The binder covers a mostly helical surface on its target, the SXP/RAL-2 family protein Ani s 5-like cation-binding domain-containing protein from Panagrolaimus. The binder is an antibody Fv with a heavy chain (HC) and a light chain (LC). All structures and binding effects here come from computation, not experiment.

Target sequence: MSSSKREEMKKLFVDTIASTLNDEQKKKFNDIIDNKDLTKQQMRDQIKSFCESCGDATAAKFQEVHGKFEAKKAEYAAKIKENEGKLSAETKALLAQAKTIHEDLTITHAQEHEKMQALLGGAPASAKDELKALGEPFTDLLK

Starting design: VH: QVQLQQSGDDLVKPGASVKLSCKASGYTFTSYDMDWIKQRPGQGLEWIGRILPDNGLTYYNEIFKGKATLTVDISSSTAYIQLSSLSSEDSAVYFCARRGNRGHYFAYWGQGTSVTVSS VL: DIQMTQSPASLSASVGETVTITCRTSGDISKYLAWYQQKQGKSPQLLVYNADNLADGVPSRFSGSGSVTQYTLKISSLQPEDFGNYYCQHTAQLPFTFGGGTKVEIK

Predicted structure:
């Protein structure tokens, strides 16, 4: 997924939840989202706790949108697995390392970005070219 | 079994403050919001606000801002409400309540604490 | 804020009668509505949650229904222990608000 597409999905999630909030609640919600010091786990927990504490309507909308994101992630994982056999050993190793970084909930989103950039900066050009040739979701790793 | 045990009734003077407690047992205290509800004699129910024990985040009904302050002590699994600048309109029964597992309805209620402000 | 209009404010009924209490809301609350019974000098007790789910231990003569902005609590075959006050409450969004209450008295 391109960084533009990732931004669009994030905005849709935020806007959908915000539609159930008054102005004071929106400010509290955005304060969580904008906190650069939170680990990925902390941010997930705080957003969930916030949405669940704002009443049943906000909690229901959070579950609905979260379920859509989980379904989309499962689609992407299946597509990666389907194409995995077409990839060189170097490219499979790259994807495994990227998966480890994405699954690490103990780091911030900024730290995840830095680790991904370092991983891609050290990756062979041939591995990057294989990912480009396969298109999405593999090209998403290169951004 | 979920239980909410509230502090005993208080008789207080106008202008004073009072702090009421609600001791929770039978569940993980930090996993559920705690809410407070006011009932004046012969009157209906008013939601005061809620506190999330895990992070201390509070939400107040606008009409109780400046009147009520919600806090928790995680180590004793106890929630508190402090009422300031007491007047006769603050004479009421105060309940703590915890939501149910399937929504924000109040499945569990404390026994109530009566506050009487003598004039 | 969502306003709750509960009616009637009081009713008188005999043991064995069926009574109905109505709660109207100023906005769509998507069935996020609870009903409580409160006997004199006691804490409220949950009867119905999410409009039509009976709480554990509540007799089956109690039932809830409704959607959008109109909700009903029905008590079939009224028993002596059912006299008291009844309140609706929405839980859709903060602040939570309660209906004004219905006093059910013996005729």
């Amino acid at each position: 997924m391109s960084s533009s597409k990732r931004e669009e999905m994030k905005k849709l999630f935020v806007d959908t939840i915000a539609s159930t909030l008054n102005d004071e609640q929106k400010k509290k919600f955005n304060d969580i989202i904008d906190n650069k010091d939170l680990t990925k786990q902390q941010m997930r927990d705080q957003i969930k706790s916030f949405c669940e504490s704002c009443g049943d309507a906000t909690a229901a909308k959070f579950q609905e949108v979260h379920g859509k994101f989980e379904a989309k992630k499962a689609e992407y994982a299946a597509k990666i697995k389907e194409n995995e056999g077409k990839l060189s050993a170097e490219t499979k190793a790259l994807l495994a390392q990227a998966k480890t970084i994405h699954e690490d909930l103990t780091i911030t989103h900024a730290q995840e970005h830095e680790k991904m950039q370092a991983l891609l900066g050290g990756a062979p050009a041939s591995a990057k070219d294989e990912l480009k040739a396969l298109g999405e979701p593999f090209t998403d790793l290169l951004k | 079994q979920v239980q909410l045990q509230q502090s005993g009734d208080d008789l207080v003077k106008p202008g004073a403050s009072v702090k009421l407690s609600c001791k929770a047992s039978g569940y993980t205290f930090t996993s559920y919001d705690m809410d407070w509800i006011k009932q004046r004699p012969g009157q209906g129910l008013e939601w005061i606000g809620r506190i999330l024990p895990d992070n201390g985040l509070t939400y107040y009904n606008e009409i109780f801002k400046g009147k009520a302050t919600l806090t928790v002590d995680i180590s004793s699994s106890t929630a508190y409400i402090q009422l300031s600048s007491l007047s006769s309109e603050d004479s009421a029964v105060y309940f703590c309540a915890r939501r149910g597992n399937r929504g924000h309805y109040f499945a569990y209620w404390g026994q109530g604490t009566s506050v009487t402000v003598s004039s | 804020d969502i306003q709750m209009t509960q009616s009637p404010a009081s009713l008188s009924a005999s043991v064995g009668e069926t009574v109905t209490i109505t709660c109207r809301t100023s906005g769509d609350i998507s069935k996020y509505l609870a009903w409580y019974q409160q006997k004199q000098g006691k804490s409220p007790q949950l009867l119905v949650y999410n409009a039509d789910n009976l709480a554990d231990g509540v007799p089956s003569r109690f039932s809830g229904s409704g959607s959008v902005t109109q909700y009903t609590l029905k008590i079939s075959s009224l028993q002596p222990e059912d006299f008291g006050n009844y309140y609706c409450q929405h839980t859709a969004q903060l602040p939570f608000t309660f209906g004004g209450g219905t006093k059910v008295e013996i005729k």

Numbering runs sequentially along each chain. Binder residues carry HC or LC, and all other numbered residues are the target's. Initially, HC CDR2 lies against Lys28, Ser53 and Cys54, while both CDR3 loops and LC CDR1 gather around Glu52 through Ala57, including the loop at Gly55.

## Step 1: HC 33, HC 104 and LC 32

With asparagine in place of HC Asp33, threonine in place of HC His104 and arginine in place of LC Tyr32, I'd call the variant a predicted loser for binding. Beforehand, HC Asp33 grazes Ser53, HC His104 hydrogen-bonds to Glu52 and Asp56, and LC Tyr32 rests on Asp56 and Ala57. The variant has no reliable pose, and no single replacement can be blamed. The starting design stays.

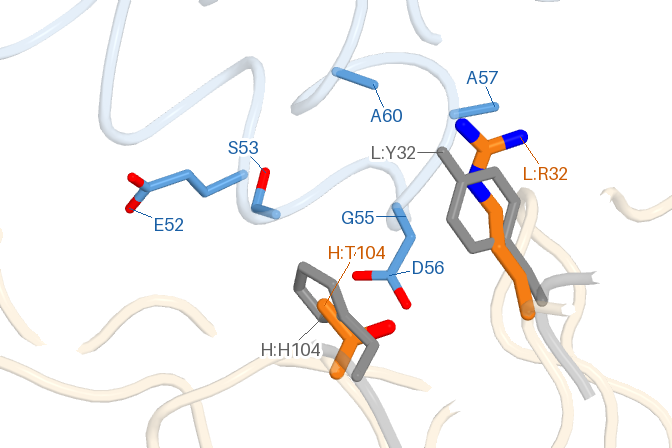
Threonine in place of HC His104 and arginine in place of LC Tyr32, near Glu52, Asp56 and Ala57, with old side chains gray, new ones orange and target residues blue. The close-ups each come from a single predicted structure, whose polar contacts are dashed; some don't hold up in repeat predictions, and the text doesn't count them.

## Step 2: HC 57

Given phenylalanine in place of HC Leu57, the variant is expected to surpass the running best in binding. The leucine, in CDR2, only brushes Lys28. The phenylalanine packs against Ile32, and HC Tyr59 gains contact with Phe50. The larger ring probably covers hydrophobic surface that leucine cannot reach. This replacement is carried forward.

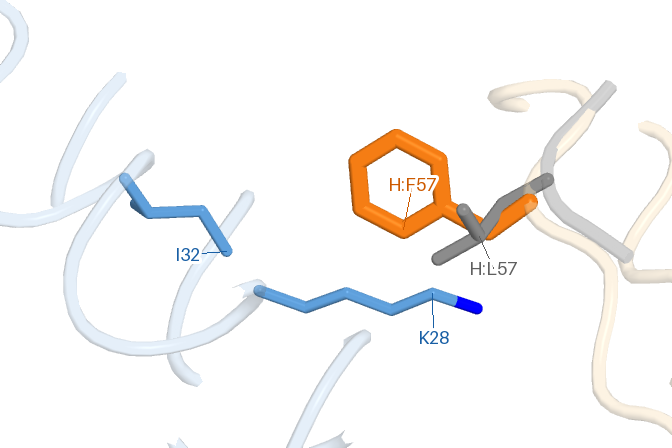
Phenylalanine in place of HC Leu57, with Lys28 and Ile32.

## Step 3: LC 32

With lysine in place of LC Tyr32, predicted recognition of the target is far poorer than in the running best. The tyrosine lies against Asp56 and Ala57, whereas the lysine variant cannot be placed with confidence. A positive charge near an aspartate looks attractive, but a flexible chain is apparently no substitute for a flat ring here. The tyrosine stays.

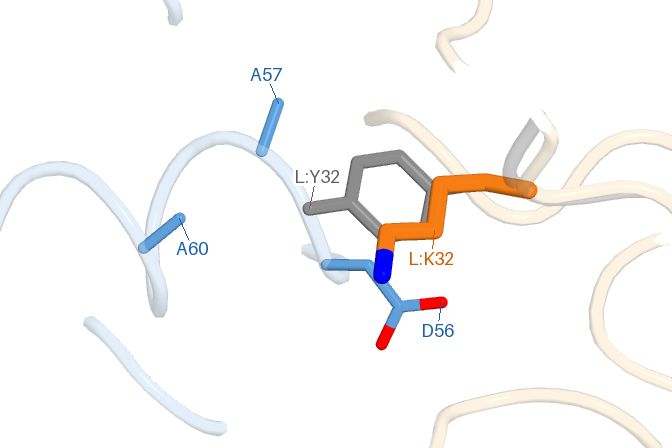
Lysine in place of LC Tyr32, with Asp56, Ala57 and Ala60.

## Step 4: HC 104 and LC 94

I'd call serine in place of HC His104, together with threonine in place of LC Leu94, a winner for predicted binding. The serine keeps the backbone hydrogen bond to Asp56 but gives up the histidine's packing and its bond to Glu52. The threonine trades packing on Cys54 for a hydrogen bond to Gln25, keeping the backbone bond to Cys54.

Elsewhere, HC Arg99 gains a salt bridge with Glu52, HC Arg50 packs on Ser53 and HC Phe57 on Lys28, while HC Tyr59 leaves Phe50. Smaller side chains may let the loops settle differently, though the credit cannot be divided. Both replacements are kept.

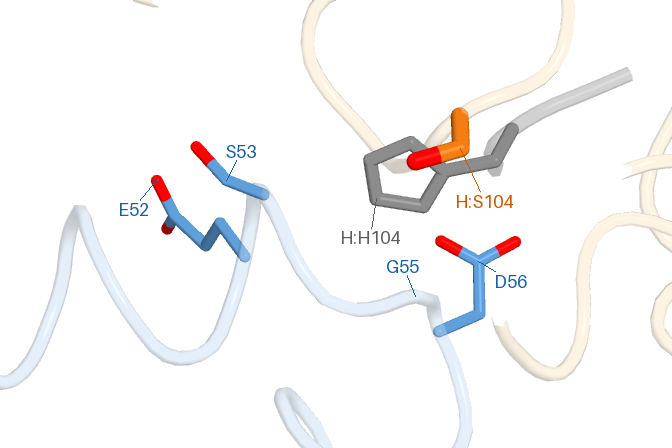
Serine in place of HC His104, with Glu52, Ser53, Gly55 and Asp56.

## Step 5: HC 57, 99 and 103

Given tyrosine in place of HC Phe57, threonine in place of HC Arg99 and aspartate in place of HC Gly103, expected binding falls far short of the running best. No dependable pose emerges. Plausibly, the tyrosine disturbs packing on Lys28, Ile32 and Phe50, the threonine forfeits the Glu52 salt bridge, or the aspartate repels Asp56, which the glycine skims. None is kept.

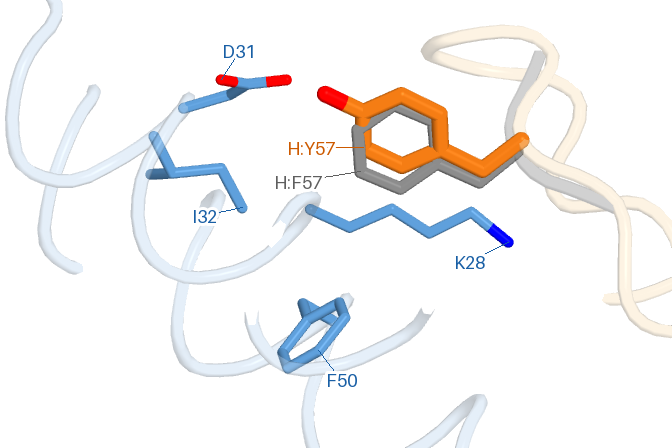
Tyrosine in place of HC Phe57, overlaid on the earlier pose, with Lys28, Asp31, Ile32 and Phe50.

## Step 6: HC 33 and LC 91

With threonine in place of HC Asp33 and valine in place of LC Thr91, modelled recognition is poorer than in the running best. HC Thr33 still touches Ser53 but loses the aspartate's hydrogen bond to it. LC Val91, lacking a hydroxyl, holds Asp56 only through its backbone. New bonds from HC Tyr59 to Ser53 and HC Ser104 to Asp56 apparently fail to compensate, and HC Tyr59 leaves Cys54. The pair is dropped.

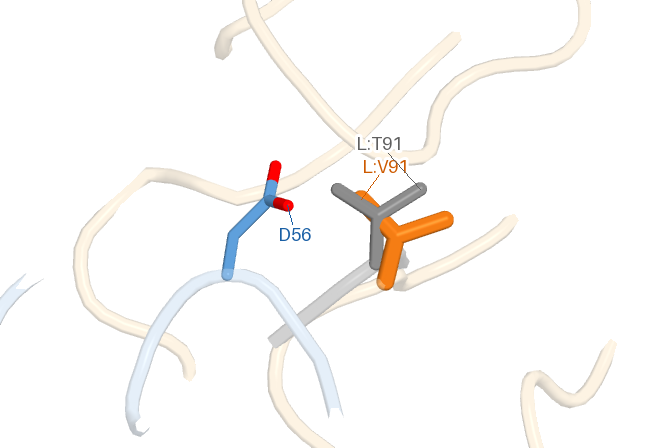
Valine in place of LC Thr91, with Asp56.

## Step 7: LC 91 and 92

I'd call arginine in place of LC Thr91, with valine in place of LC Ala92, a heavy loser for predicted binding. The original CDR3 residues bond backbone to backbone with Asp56, and the alanine also with Ala57. The variant's pose is uncertain. Such bonds demand a close approach, which the long arginine or branched valine may obstruct. Neither is kept.

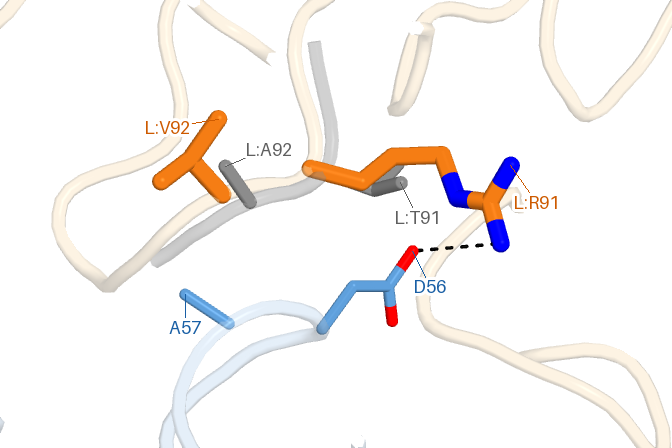
Arginine in place of LC Thr91 and valine in place of LC Ala92, with Asp56 and Ala57.

## Step 8: LC 91 and 92

Given serine in place of both LC Thr91 and LC Ala92, the variant is expected to roughly equal the running best in binding. The backbone bonds to Asp56 and Ala57 survive, and LC Ser91 bonds to Asp56 through its side chain as the threonine does. Small size and a retained hydroxyl seem sufficient. The running best is unchanged.

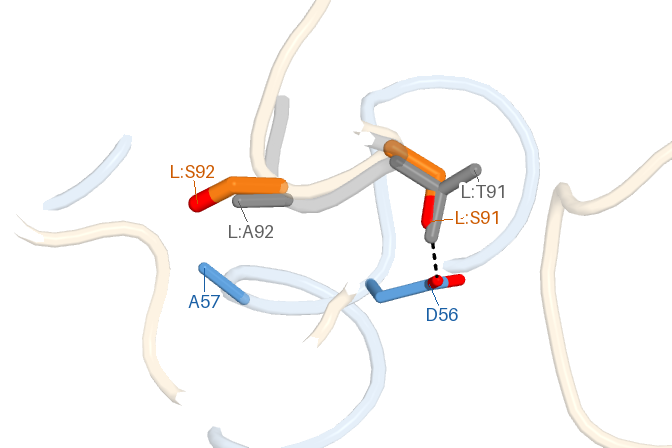
Serine in place of LC Thr91 and LC Ala92, with Asp56 and Ala57.

## Step 9: HC 99, LC 92 and LC 96

With lysine in place of HC Arg99 and tyrosine in place of both LC Ala92 and LC Phe96, predicted recognition is far poorer than in the running best. The shorter lysine hardly reaches Glu52, so the salt bridge goes. LC Tyr92 keeps its backbone bonds and adds packing on Ala57, which LC Tyr32 loses. LC Tyr96 still sits on Gly55. Other contacts shift both ways, and the cause remains unresolved. All three are discarded.

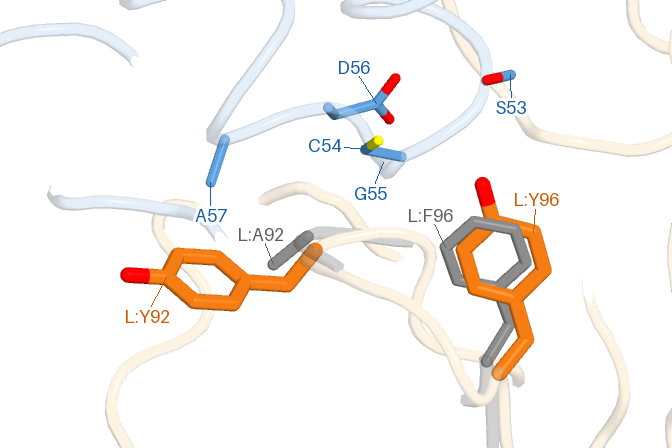
Tyrosine in place of LC Ala92 and LC Phe96, with Gly55, Asp56 and Ala57.

## Step 10: LC 93

I'd call asparagine in place of LC Gln93 about neutral for predicted binding. The glutamine only grazes Thr20, Cys54 and Gly55. The shorter amide finds a hydrogen bond to Thr58, while HC Tyr59 loses contact with Cys54. An extra hydrogen bond need not pay, since polar groups must shed water to form it. The glutamine stays.

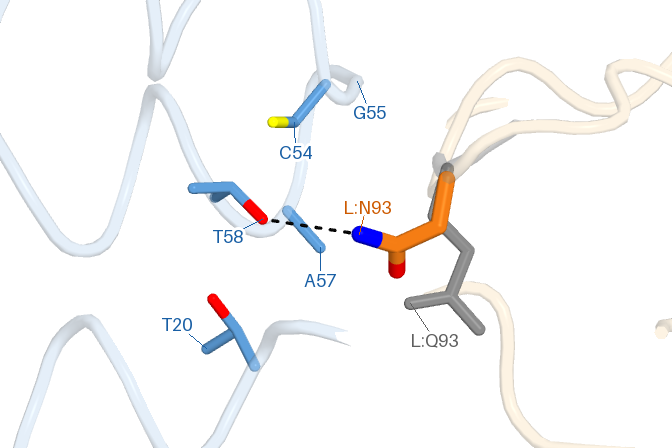
Asparagine in place of LC Gln93, with Thr20, Cys54, Gly55 and Thr58.

## Step 11: HC 59 and LC 91

Given asparagine in place of HC Tyr59 and aspartate in place of LC Thr91, expected binding falls well below the running best. The tyrosine spreads over Gln25, Lys28, Ser53 and Cys54, and the threonine bonds to Asp56. The variant has no trustworthy pose. Losing the broad ring or setting one carboxylate against another could each explain this. Both are dropped.

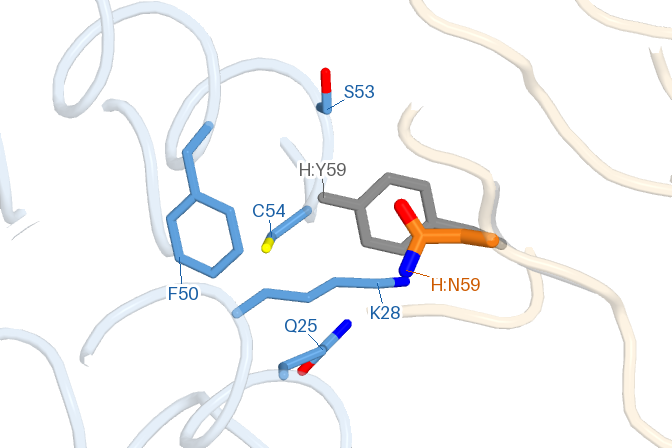
Asparagine in place of HC Tyr59, overlaid on the earlier pose, with Gln25, Lys28, Ser53 and Cys54.

## Step 12: HC 52, LC 32 and LC 93

With phenylalanine in place of both HC Leu52 and LC Tyr32, and asparagine in place of LC Gln93, computed recognition improves over the running best. HC Phe52 packs on Ser49 and LC Phe32 on Asp56 and Ala57, just as their predecessors do. LC Asn93 makes only glancing contacts, and HC Tyr59 leaves Cys54.

These contacts do not explain the gain. The asparagine alone is about neutral in step 10, which points tentatively to one or both phenylalanines. All three are carried forward.

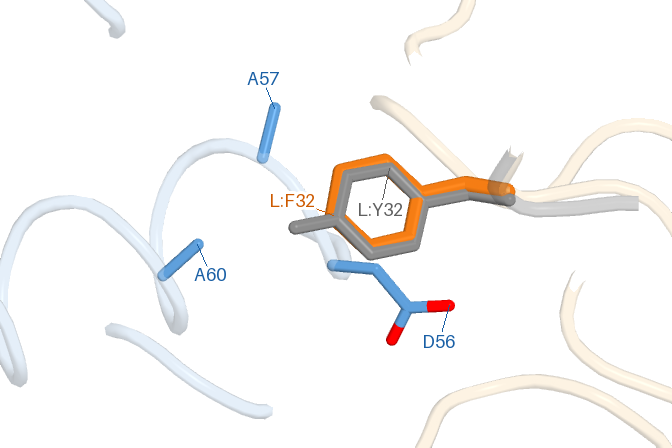
Phenylalanine in place of LC Tyr32, with Asp56, Ala57 and Ala60.

## Step 13: LC 32, 50 and 91

I'd call arginine in place of LC Phe32, tyrosine in place of LC Asn50 and lysine in place of LC Thr91 a heavy loser for modelled binding. All three original residues adjoin Asp56, the asparagine only lightly, and the variant yields no credible pose. Long basic chains again seem ill-suited to this spot, although their effects are not separated. None is kept.

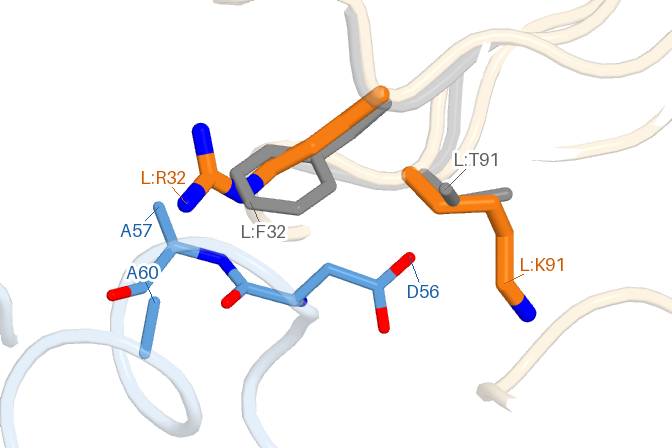
Arginine in place of LC Phe32 and lysine in place of LC Thr91, overlaid on the earlier pose, with Asp56, Ala57 and Ala60.

## Step 14: LC 96

Given tyrosine in place of LC Phe96, the variant is expected to bind far less well than the running best. Either ring packs on Gly55, and the only contact lost is between HC Tyr59 and Ser53, which hardly explains so large a drop. Perhaps the added hydroxyl is crowded or buried without a partner, a cost that could also contribute in step 9. The phenylalanine stays.

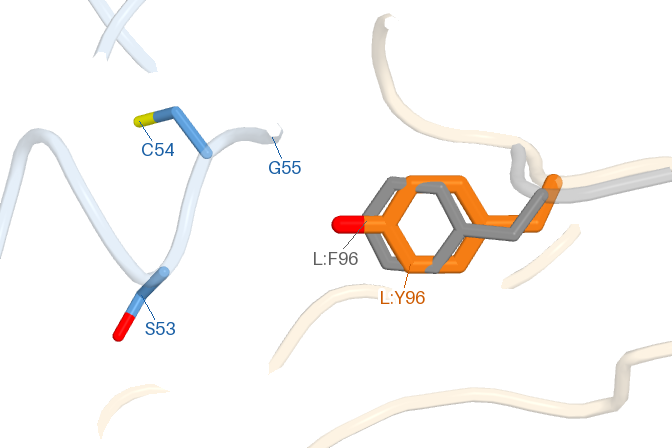
Tyrosine in place of LC Phe96, with Ser53, Cys54 and Gly55.

## Step 15: LC 93

With serine in place of LC Asn93, predicted recognition is about equal to that of the running best. The serine still brushes Cys54 and Gly55 but loses the faint contacts with Thr20, Ala57 and Thr58. This side chain seems to contribute little. The asparagine stays.

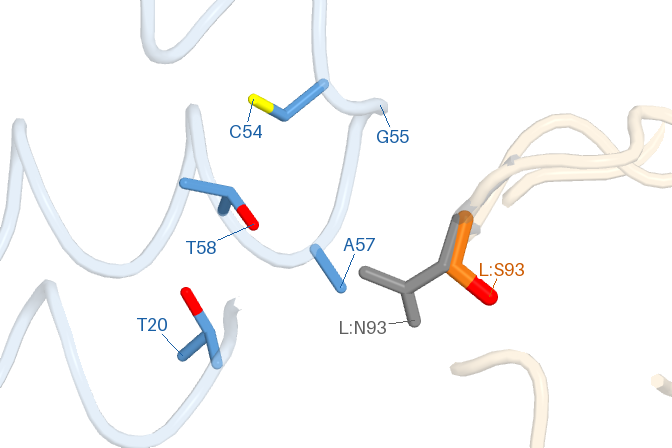
Serine in place of LC Asn93, with Thr20, Cys54, Gly55, Ala57 and Thr58.

## What the target wants

The overall best is the step 12 design, which has a confidently modelled interface and is predicted to bind far better than the start. Its new residues are HC Phe52, HC Phe57, HC Ser104, LC Phe32, LC Asn93 and LC Thr94.

Final design: VH: QVQLQQSGDDLVKPGASVKLSCKASGYTFTSYDMDWIKQRPGQGLEWIGRIFPDNGFTYYNEIFKGKATLTVDISSSTAYIQLSSLSSEDSAVYFCARRGNRGSYFAYWGQGTSVTVSS VL: DIQMTQSPASLSASVGETVTITCRTSGDISKFLAWYQQKQGKSPQLLVYNADNLADGVPSRFSGSGSVTQYTLKISSLQPEDFGNYYCQHTANTPFTFGGGTKVEIK

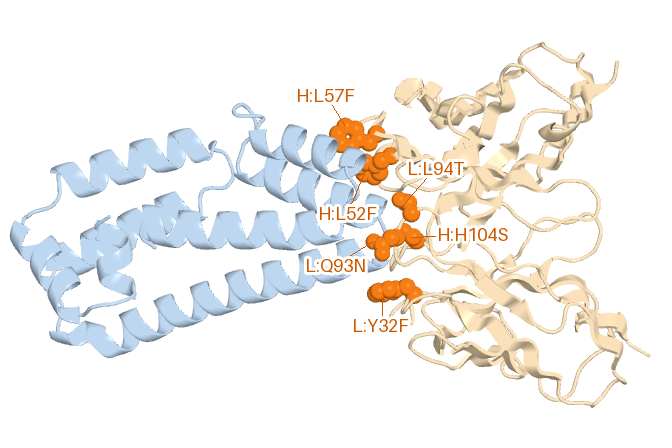
The whole final complex, with the target pale blue, the binder pale orange and the side chains that differ from the start as orange spheres.

The predictions favor a close backbone fit along Cys54 to Ala57. That means small residues at LC 91 and 92, with a hydroxyl at LC 91 for Asp56, and the pairing of HC Ser104 with LC Thr94, which also reaches Gln25. LC 93 accepts glutamine, asparagine or serine.

Around this core they favor rings: HC Phe57 on Lys28 and Phe50, HC Tyr59 on Lys28 and Ser53, LC Phe96 on Gly55, an aromatic at LC 32 over Asp56 and Ala57, and possibly HC Phe52 on Ser49. The favored design also holds Ser53 with HC Asp33 and HC Arg50, and forms salt bridges from HC Arg99 to Glu52 and HC Lys65 to Glu24.

The clearest things to avoid, each predicted to be costly alone, are lysine at LC 32 and tyrosine at LC 96. Combined replacements also argue, less directly, against arginine at LC 32, charge at LC 91, bulk at LC 92, and giving up HC Asp33, HC Tyr59 or HC Arg99.